A binder at this site has to cover a largely greasy surface, spread over both helices and strands, while giving the polar groups along its edges partners that make up for lost water. The target is a lasso peptide biosynthesis B2 protein from Pseudorhodoplanes sp., possibly just one domain of it, and the binder is a helical miniprotein of 70 residues.

Target sequence: MTPRTMRRIYLREAVIMLILARLAVRLLPPARIFGWCNRPLARVRRFAADDTAWIAWGIERASRLPGMTTSCLPRALAAHAMLRRRAIPSRLCLGVARAQENVTAHAWVESGQRMVIGGEDAKDFTLLSAFGSGLT

Starting binder: MEKLKELFKELLEESESLSIEELVELLKEEGFAEIVAEAFFKMQEGKEITEEEYKKYKKAFEKVIKKLKK

The predicted pose of the binder on its target:
Amino acid sequence: MTPRTMRRIYLREAVIMLILARLAVRLLPPARIFGWCNRPLARVRRFAADDTAWIAWGIERASRLPGMTTSCLPRALAAHAMLRRRAIPSRLCLGVARAQENVTAHAWVESGQRMVIGGEDAKDFTLLSAFGSGLT
Amino acid sequence: MEKLKELFKELLEESESLSIEELVELLKEEGFAEIVAEAFFKMQEGKEITEEEYKKYKKAFEKVIKKLKK
Repeated sequence: MTPRTMRRIYLREAVIMLILARLAVRLLPPARIFGWCNRPLARVRRFAADDTAWIAWGIERASRLPGMTTSCLPRALAAHAMLRRRAIPSRLCLGVARAQENVTAHAWVESGQRMVIGGEDAKDFTLLSAFGSGLT
Repeated sequence: MEKLKELFKELLEESESLSIEELVELLKEEGFAEIVAEAFFKMQEGKEITEEEYKKYKKAFEKVIKKLKK
């Protein structure tokens, strides 16, 4: 496939997944969302480096579209969903950081030893919970 | 929403002597990591919580705080 065709496919899917993730975060109880993330994969692909890179690119690019600015949790959920659709194991991580008198939270996605989405900030956060089956 | 923010403030004040890593380990040992993660999710996304949800979070936070005071 050409790079142009790949960009089109992953961008379109990322837009759809971001919309669904934003709706899920808004409308569903967290326990249902995290329970879905924990469901085992029917099949597992062992190597998916190119797919994970395209998924990350698609999410980042889609998030820059007008009206598609998206916080870290729906972005992570969308990336996790795209990985699940390809039978790629991943985990959605929630971490916390203490800065003076405040605590902040961040969500990111790991697959293997790769930070698929949200990894730029993940080093500053302590892992609180991870959701996902089919560990890398 | 203000009630949930106050719960987090209390936890942080009572756990000030702990590093964030130590606090996270305590939460995991007590089995509250998922409940606290749910509470963070609600607070950060600005979601309203039901009275039942608040009581659930409050009970978990108070148990952790009580253990910190020992």

Nothing here is measured in a lab: every structure is computed, and every effect is judged from a predicted interface.

The binder's first two helices lie against the target's strands, around V96, R98, V103 and L128. Its third helix spans the strands and a helical patch that includes target V25, P30 and L73. Each variant is built on the best design so far, called the reference, and compared with it. Mutations always refer to the binder, and the first reference is the starting design.

I20L, in the second helix, is predicted to be neutral. Isoleucine rests on target V96, and leucine keeps that contact while also reaching A97 and T126. The two isomers are similarly hydrophobic, and touching more of the target brings no evident benefit.

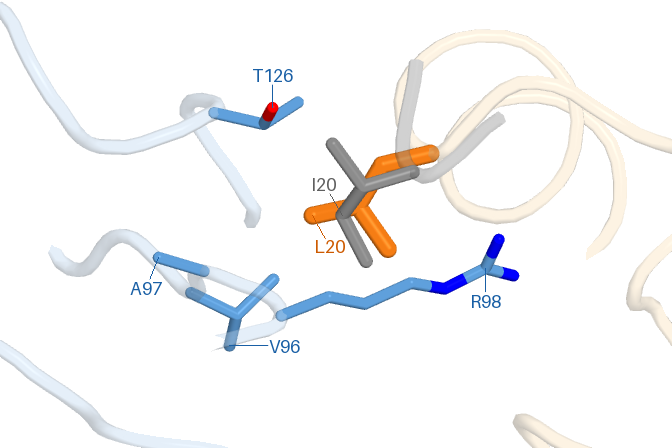
I20L beside target V96, A97, R98 and T126, with the old side chain in gray, the new one in orange and target residues in blue, as in all the close-ups. These views use one predicted model apiece and draw its polar contacts as dashes; the description keeps to bonds found in a majority of the models.

With V24H, on the same helix, the modelled interaction stays about as strong. Valine sits against target T126 and L128, whereas the larger, more polar histidine meets L127. Elsewhere, binder L12, V36 and F41 gain contacts, but binder E45 loses its hydrogen bond to target S71. These changes may offset one another.

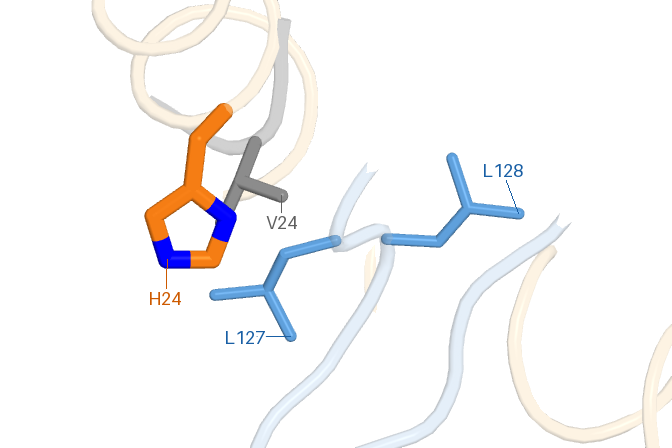
V24H near target L127 and L128, with the old binder laid onto the new pose.

E34D, in the third helix, is expected to make little difference. The shorter acid still lies against target F131 and adds a hydrogen bond to S129, while binder F41 gains contacts with target A105, H106 and A107. A new hydrogen bond need not pay, since its partners must give up bonds to water.

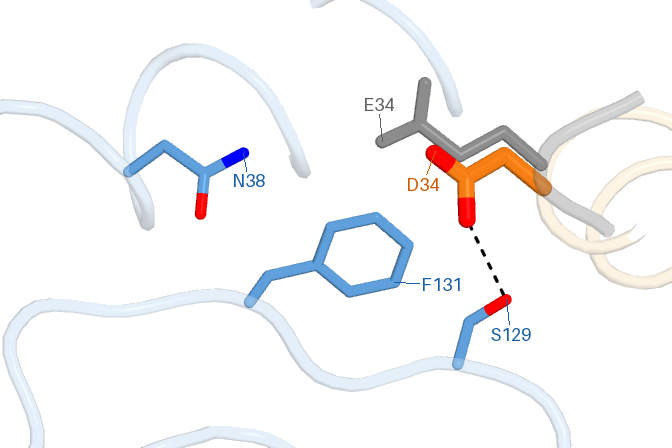
E34D with target N38, S129 and F131.

K47F, in the loop after the third helix, is predicted to be neutral too. Lysine donates hydrogen bonds to the backbone of target V25 and L28. Phenylalanine cannot, and leans on V25 and R26 instead, apparently an even trade of polar bonding for nonpolar contact.

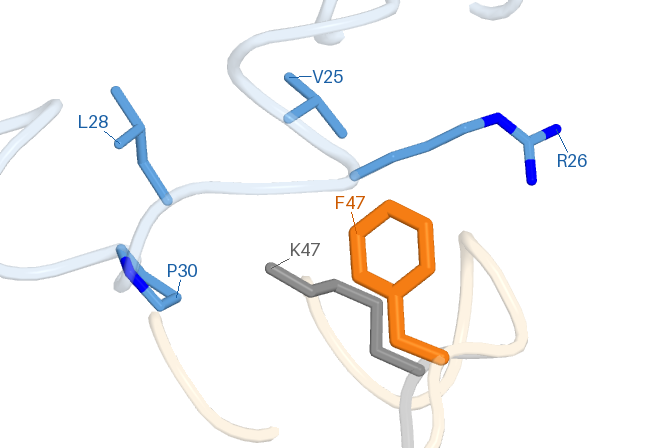
K47F with target V25, R26, L28 and P30.

F40L leaves the modelled interaction essentially unchanged. From the third helix, phenylalanine covers target V96, V103 and A105, while leucine settles against L94, G95, V96 and L128. Binder K5 and K9 gain hydrogen bonds to target N102 and the E101 backbone, and binder Q44 stops packing against target A105. This hydrophobic strand surface evidently does not require an aromatic ring.

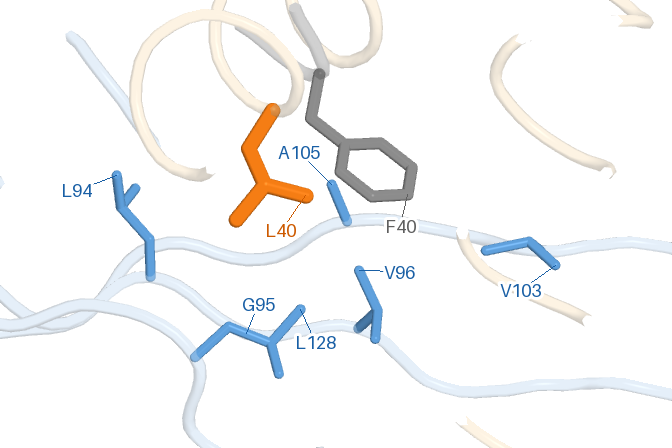
F40L with target L94, G95, V96, V103, A105 and L128.

L27I, back in the second helix, is expected neither to help nor to hurt. Leucine presses on target L128, which isoleucine only grazes. Binder V36 now packs against that same residue, perhaps making up the difference.

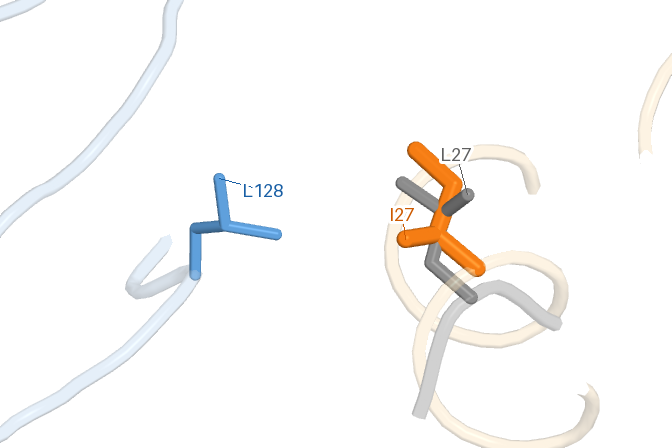
L27I next to target L128.

The prediction for E34M is also neutral. Methionine keeps the contact that glutamate makes with target F131 and adds target F34, a natural partner for a flexible nonpolar chain. Binder L12 and V36 gain contacts, while binder E45 loses its hydrogen bond to target S71. Position 34 can apparently do without a negative charge.

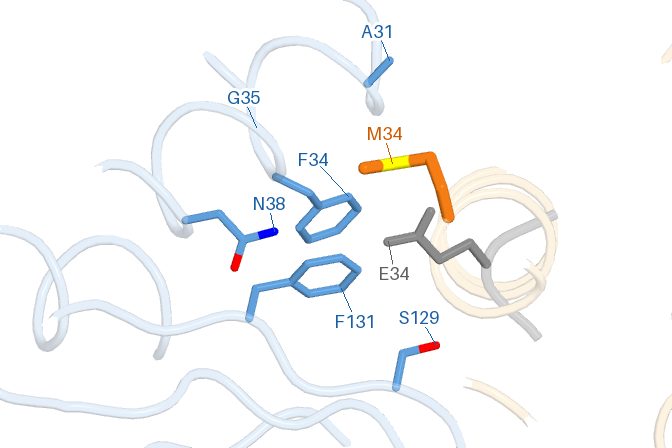
E34M with target A31, F34, G35, N38, S129 and F131.

A33L, in the third helix, is predicted to be deleterious, though with some doubt. Alanine just brushes target L128 and S129, and the leucine variant cannot be placed reliably on the target. There may be too little room for a larger side chain, but there are no trustworthy new contacts to confirm that.

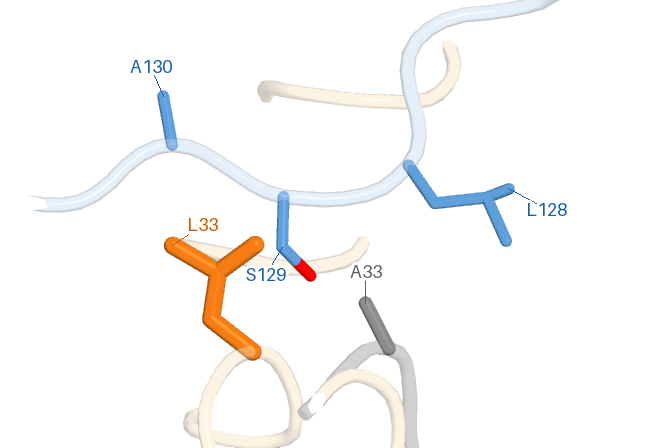
A33L near target L128, S129 and A130.

With Q44E, the modelled interaction gets weaker. This third-helix glutamine lies against target A105 and hydrogen-bonds to its backbone. Glutamate has almost the same shape, but carries a charge and lacks the amide's hydrogen-bond donor. The variant's placement is uncertain, so the likely cause, a carboxylate poorly suited to that stretch of backbone, is an inference.

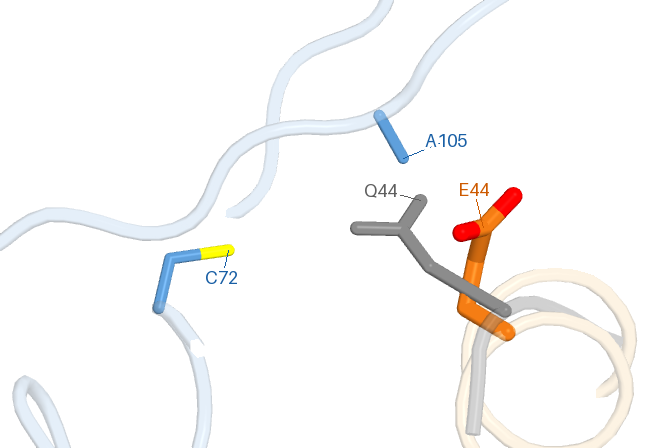
Q44E near target C72 and A105, with the variant laid onto the earlier design's pose.

K47A is expected to hurt. Alanine cannot make lysine's hydrogen bonds to the backbone of target V25 and L28, and no dependable binding pose emerges. Phenylalanine gives up the same bonds without a predicted penalty, so the trouble is probably that a methyl group offers too little in exchange.

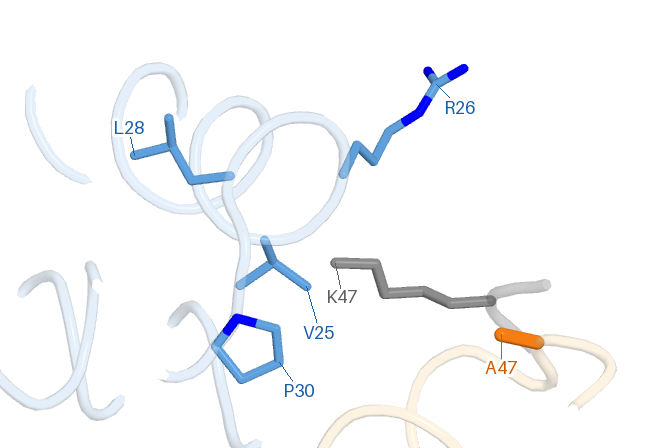
K47A with target V25, R26, L28 and P30.

L23D, in the second helix, has no appreciable predicted effect. Leucine only skims target R98, and aspartate makes no lasting contact with the target, although binder F41 picks up target I33. An acid in the vicinity of an arginine does not automatically form a salt bridge.

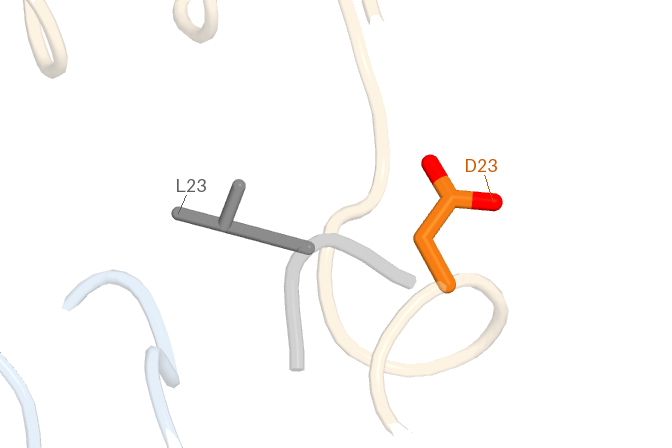
L23D, with the old binder laid onto the new pose and no target residue close enough to be drawn.

E34K is predicted to be deleterious. Glutamate rests on target F131, whereas the lysine variant has no reliable pose. Since both aspartate and uncharged methionine are tolerated, the added positive charge is a likelier culprit than the missing acid. That would suit an arginine-rich target, though no particular repulsion can be identified.

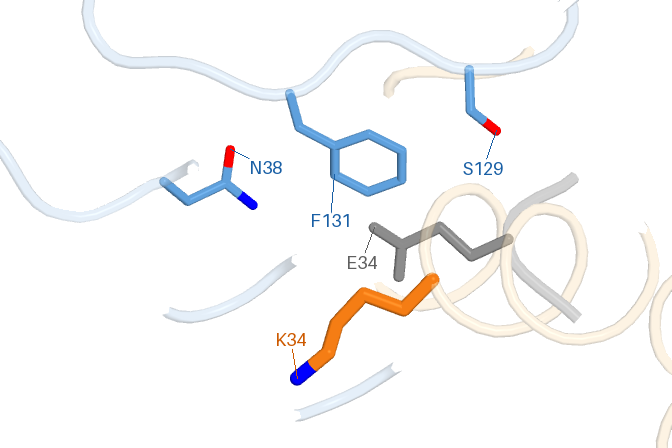
E34K with target N38, S129 and F131.

For V36T, in the third helix, the modelled interaction holds steady. Valine is at the fringe of target L128, and the similarly shaped threonine makes fuller contact despite its hydroxyl. Binder E21 and K47 gain contacts with target T126 and R26, respectively, while binder Q44 loses its packing on target A105.

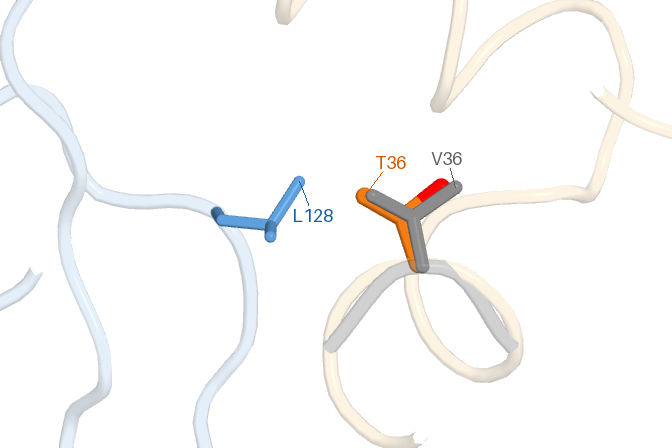
V36T next to target L128.

V36I likewise comes out neutral in the prediction. Isoleucine adds one carbon to a side chain that only lightly meets target L128. The variant's pose is too uncertain to say where that carbon goes, so contacts cannot explain this result.

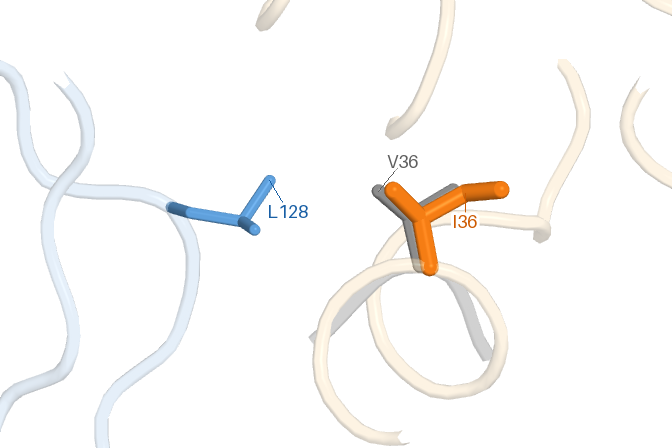
V36I next to target L128.

A37L makes the modelled interaction weaker. Alanine, in the middle of the third helix, lies just within reach of target L94, L128 and S129, and with leucine the complex has no well-defined pose. Sparse contact can look like room to grow, but here a small residue probably lets the helix sit close to the target.

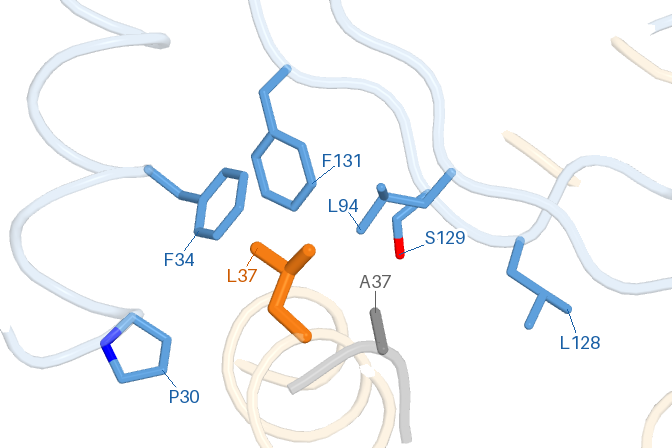
A37L among target P30, F34, L94, L128, S129 and F131.

K47L is predicted to be beneficial, and becomes the new reference. Leucine replaces lysine's hydrogen bonds to the backbone of target V25 and L28 with packing against V25 and R26, and binder E45 gains contact with target L73. Phenylalanine reaches the same two residues with no predicted gain, so hydrophobicity alone is not the explanation. Leucine plausibly has the better fit, offering more surface than alanine without the bulk of a rigid ring.

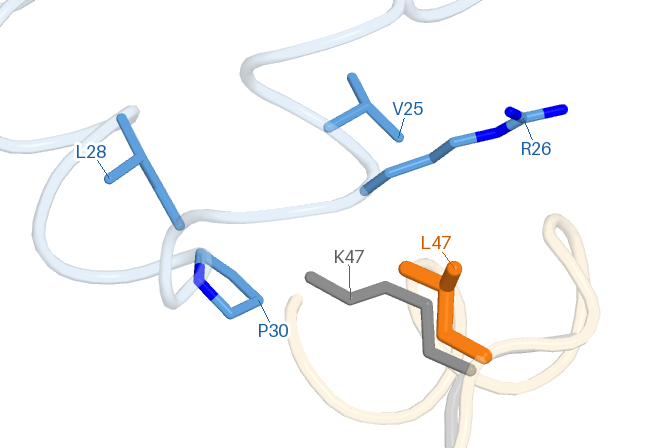
K47L with target V25, R26, L28 and P30.

E53K, made in the fourth helix of this new reference, is expected to hurt. Glutamate has no persistent contact with the target, and the lysine variant cannot be positioned with confidence, so direct contacts do not explain the loss. The charge reversal might act at a distance or disturb the binder's own fold.

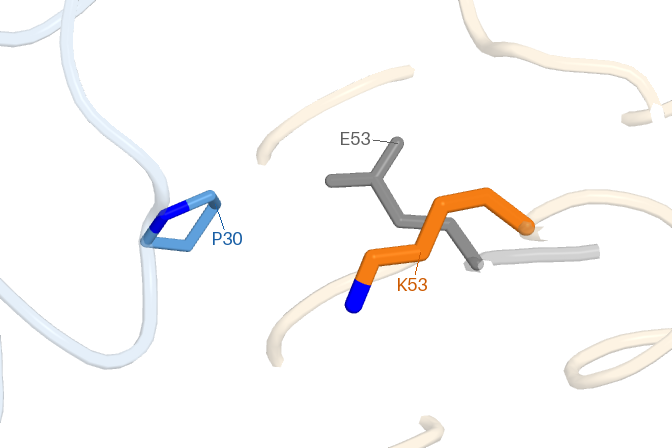
E53K, with target P30 drawn.

E45V, at the end of the third helix, is predicted to be neutral. Glutamate lies along target V25, L73 and P74 and hydrogen-bonds to S71. Valine retains only V25, and binder L47 loses its own contact with that residue. The glutamate's many contacts seem to add little on balance, perhaps because partly burying a charge is costly.

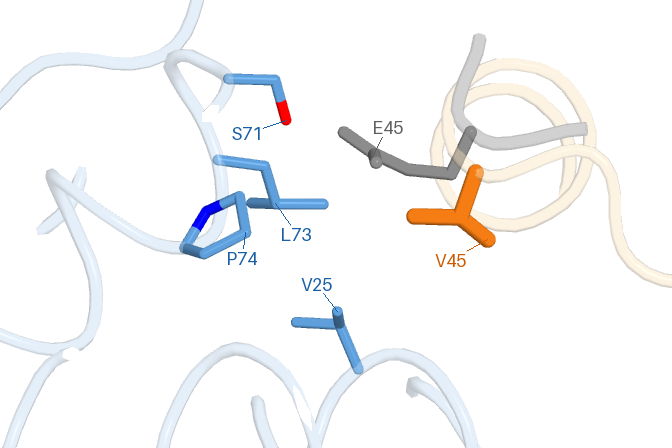
E45V with target V25, S71, L73 and P74.

With F40V, the modelled interaction gets much stronger, and the mutation is carried forward alongside K47L. In the reference, phenylalanine spreads over target V96, V103, A105 and L128, while valine touches only L94 and V96. Binder M43 now meets target V103, and binder E38 reaches target A31, suggesting that the smaller side chain lets the third helix seat better. Leucine also reaches target L94 yet is predicted to be neutral, so valine's compact shape may be what counts. That comparison is imperfect, because F40L is tested without K47L.

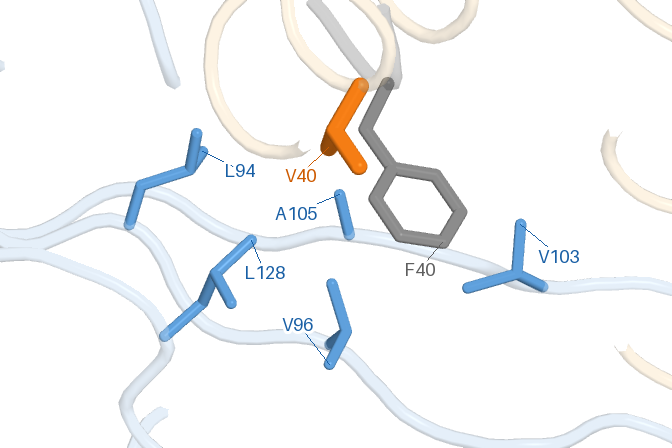
F40V with target L94, V96, V103, A105 and L128.

The best design overall is F40V/K47L, which has a confidently modelled interface and is predicted to interact far more strongly than the starting binder.

Final binder: MEKLKELFKELLEESESLSIEELVELLKEEGFAEIVAEAVFKMQEGLEITEEEYKKYKKAFEKVIKKLKK

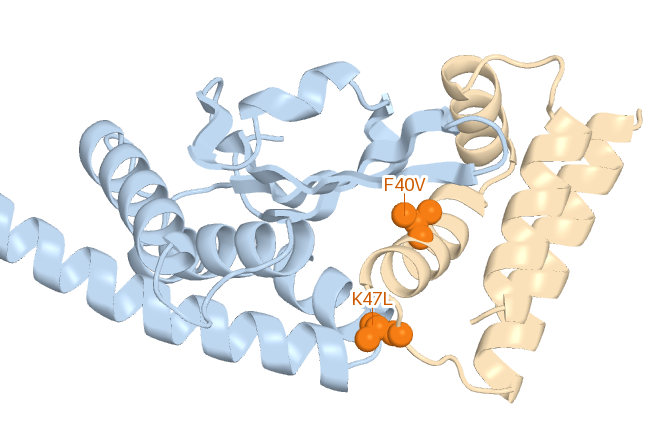
The whole final complex, with the target in pale blue, the binder in pale orange and the side chains changed by F40V/K47L as orange spheres.

For this target, the predictions favor a closely seated third helix with carefully sized nonpolar side chains. Binder position 40 does best with a compact valine against target L94 and V96, and position 47 with leucine against target V25 and R26. Alanine is preferred to leucine at binder position 37, and probably at 33. Binder position 44 favors glutamine, whose neutral amide bonds to the backbone of target A105.

Around these, binder F41 covers target V25, P30, I33, F34 and L73, while binder F8 and L12 meet target V103 and binder I20 and V24 line the strands. Binder L12, S15 and L18 form backbone hydrogen bonds with target R98. Of this group, only positions 20 and 24 are varied, so the importance of the rest is inferred from the structure. Those two accept the substitutions tried, as do binder positions 23, 27, 36 and 45, with no predicted gain.

The predictions argue against extra bulk where the third helix approaches target L128 and S129, an acid at binder position 44, alanine at 47, and lysine at 34 or 53. They favor side chains that fit the available space, even when those side chains touch fewer target residues.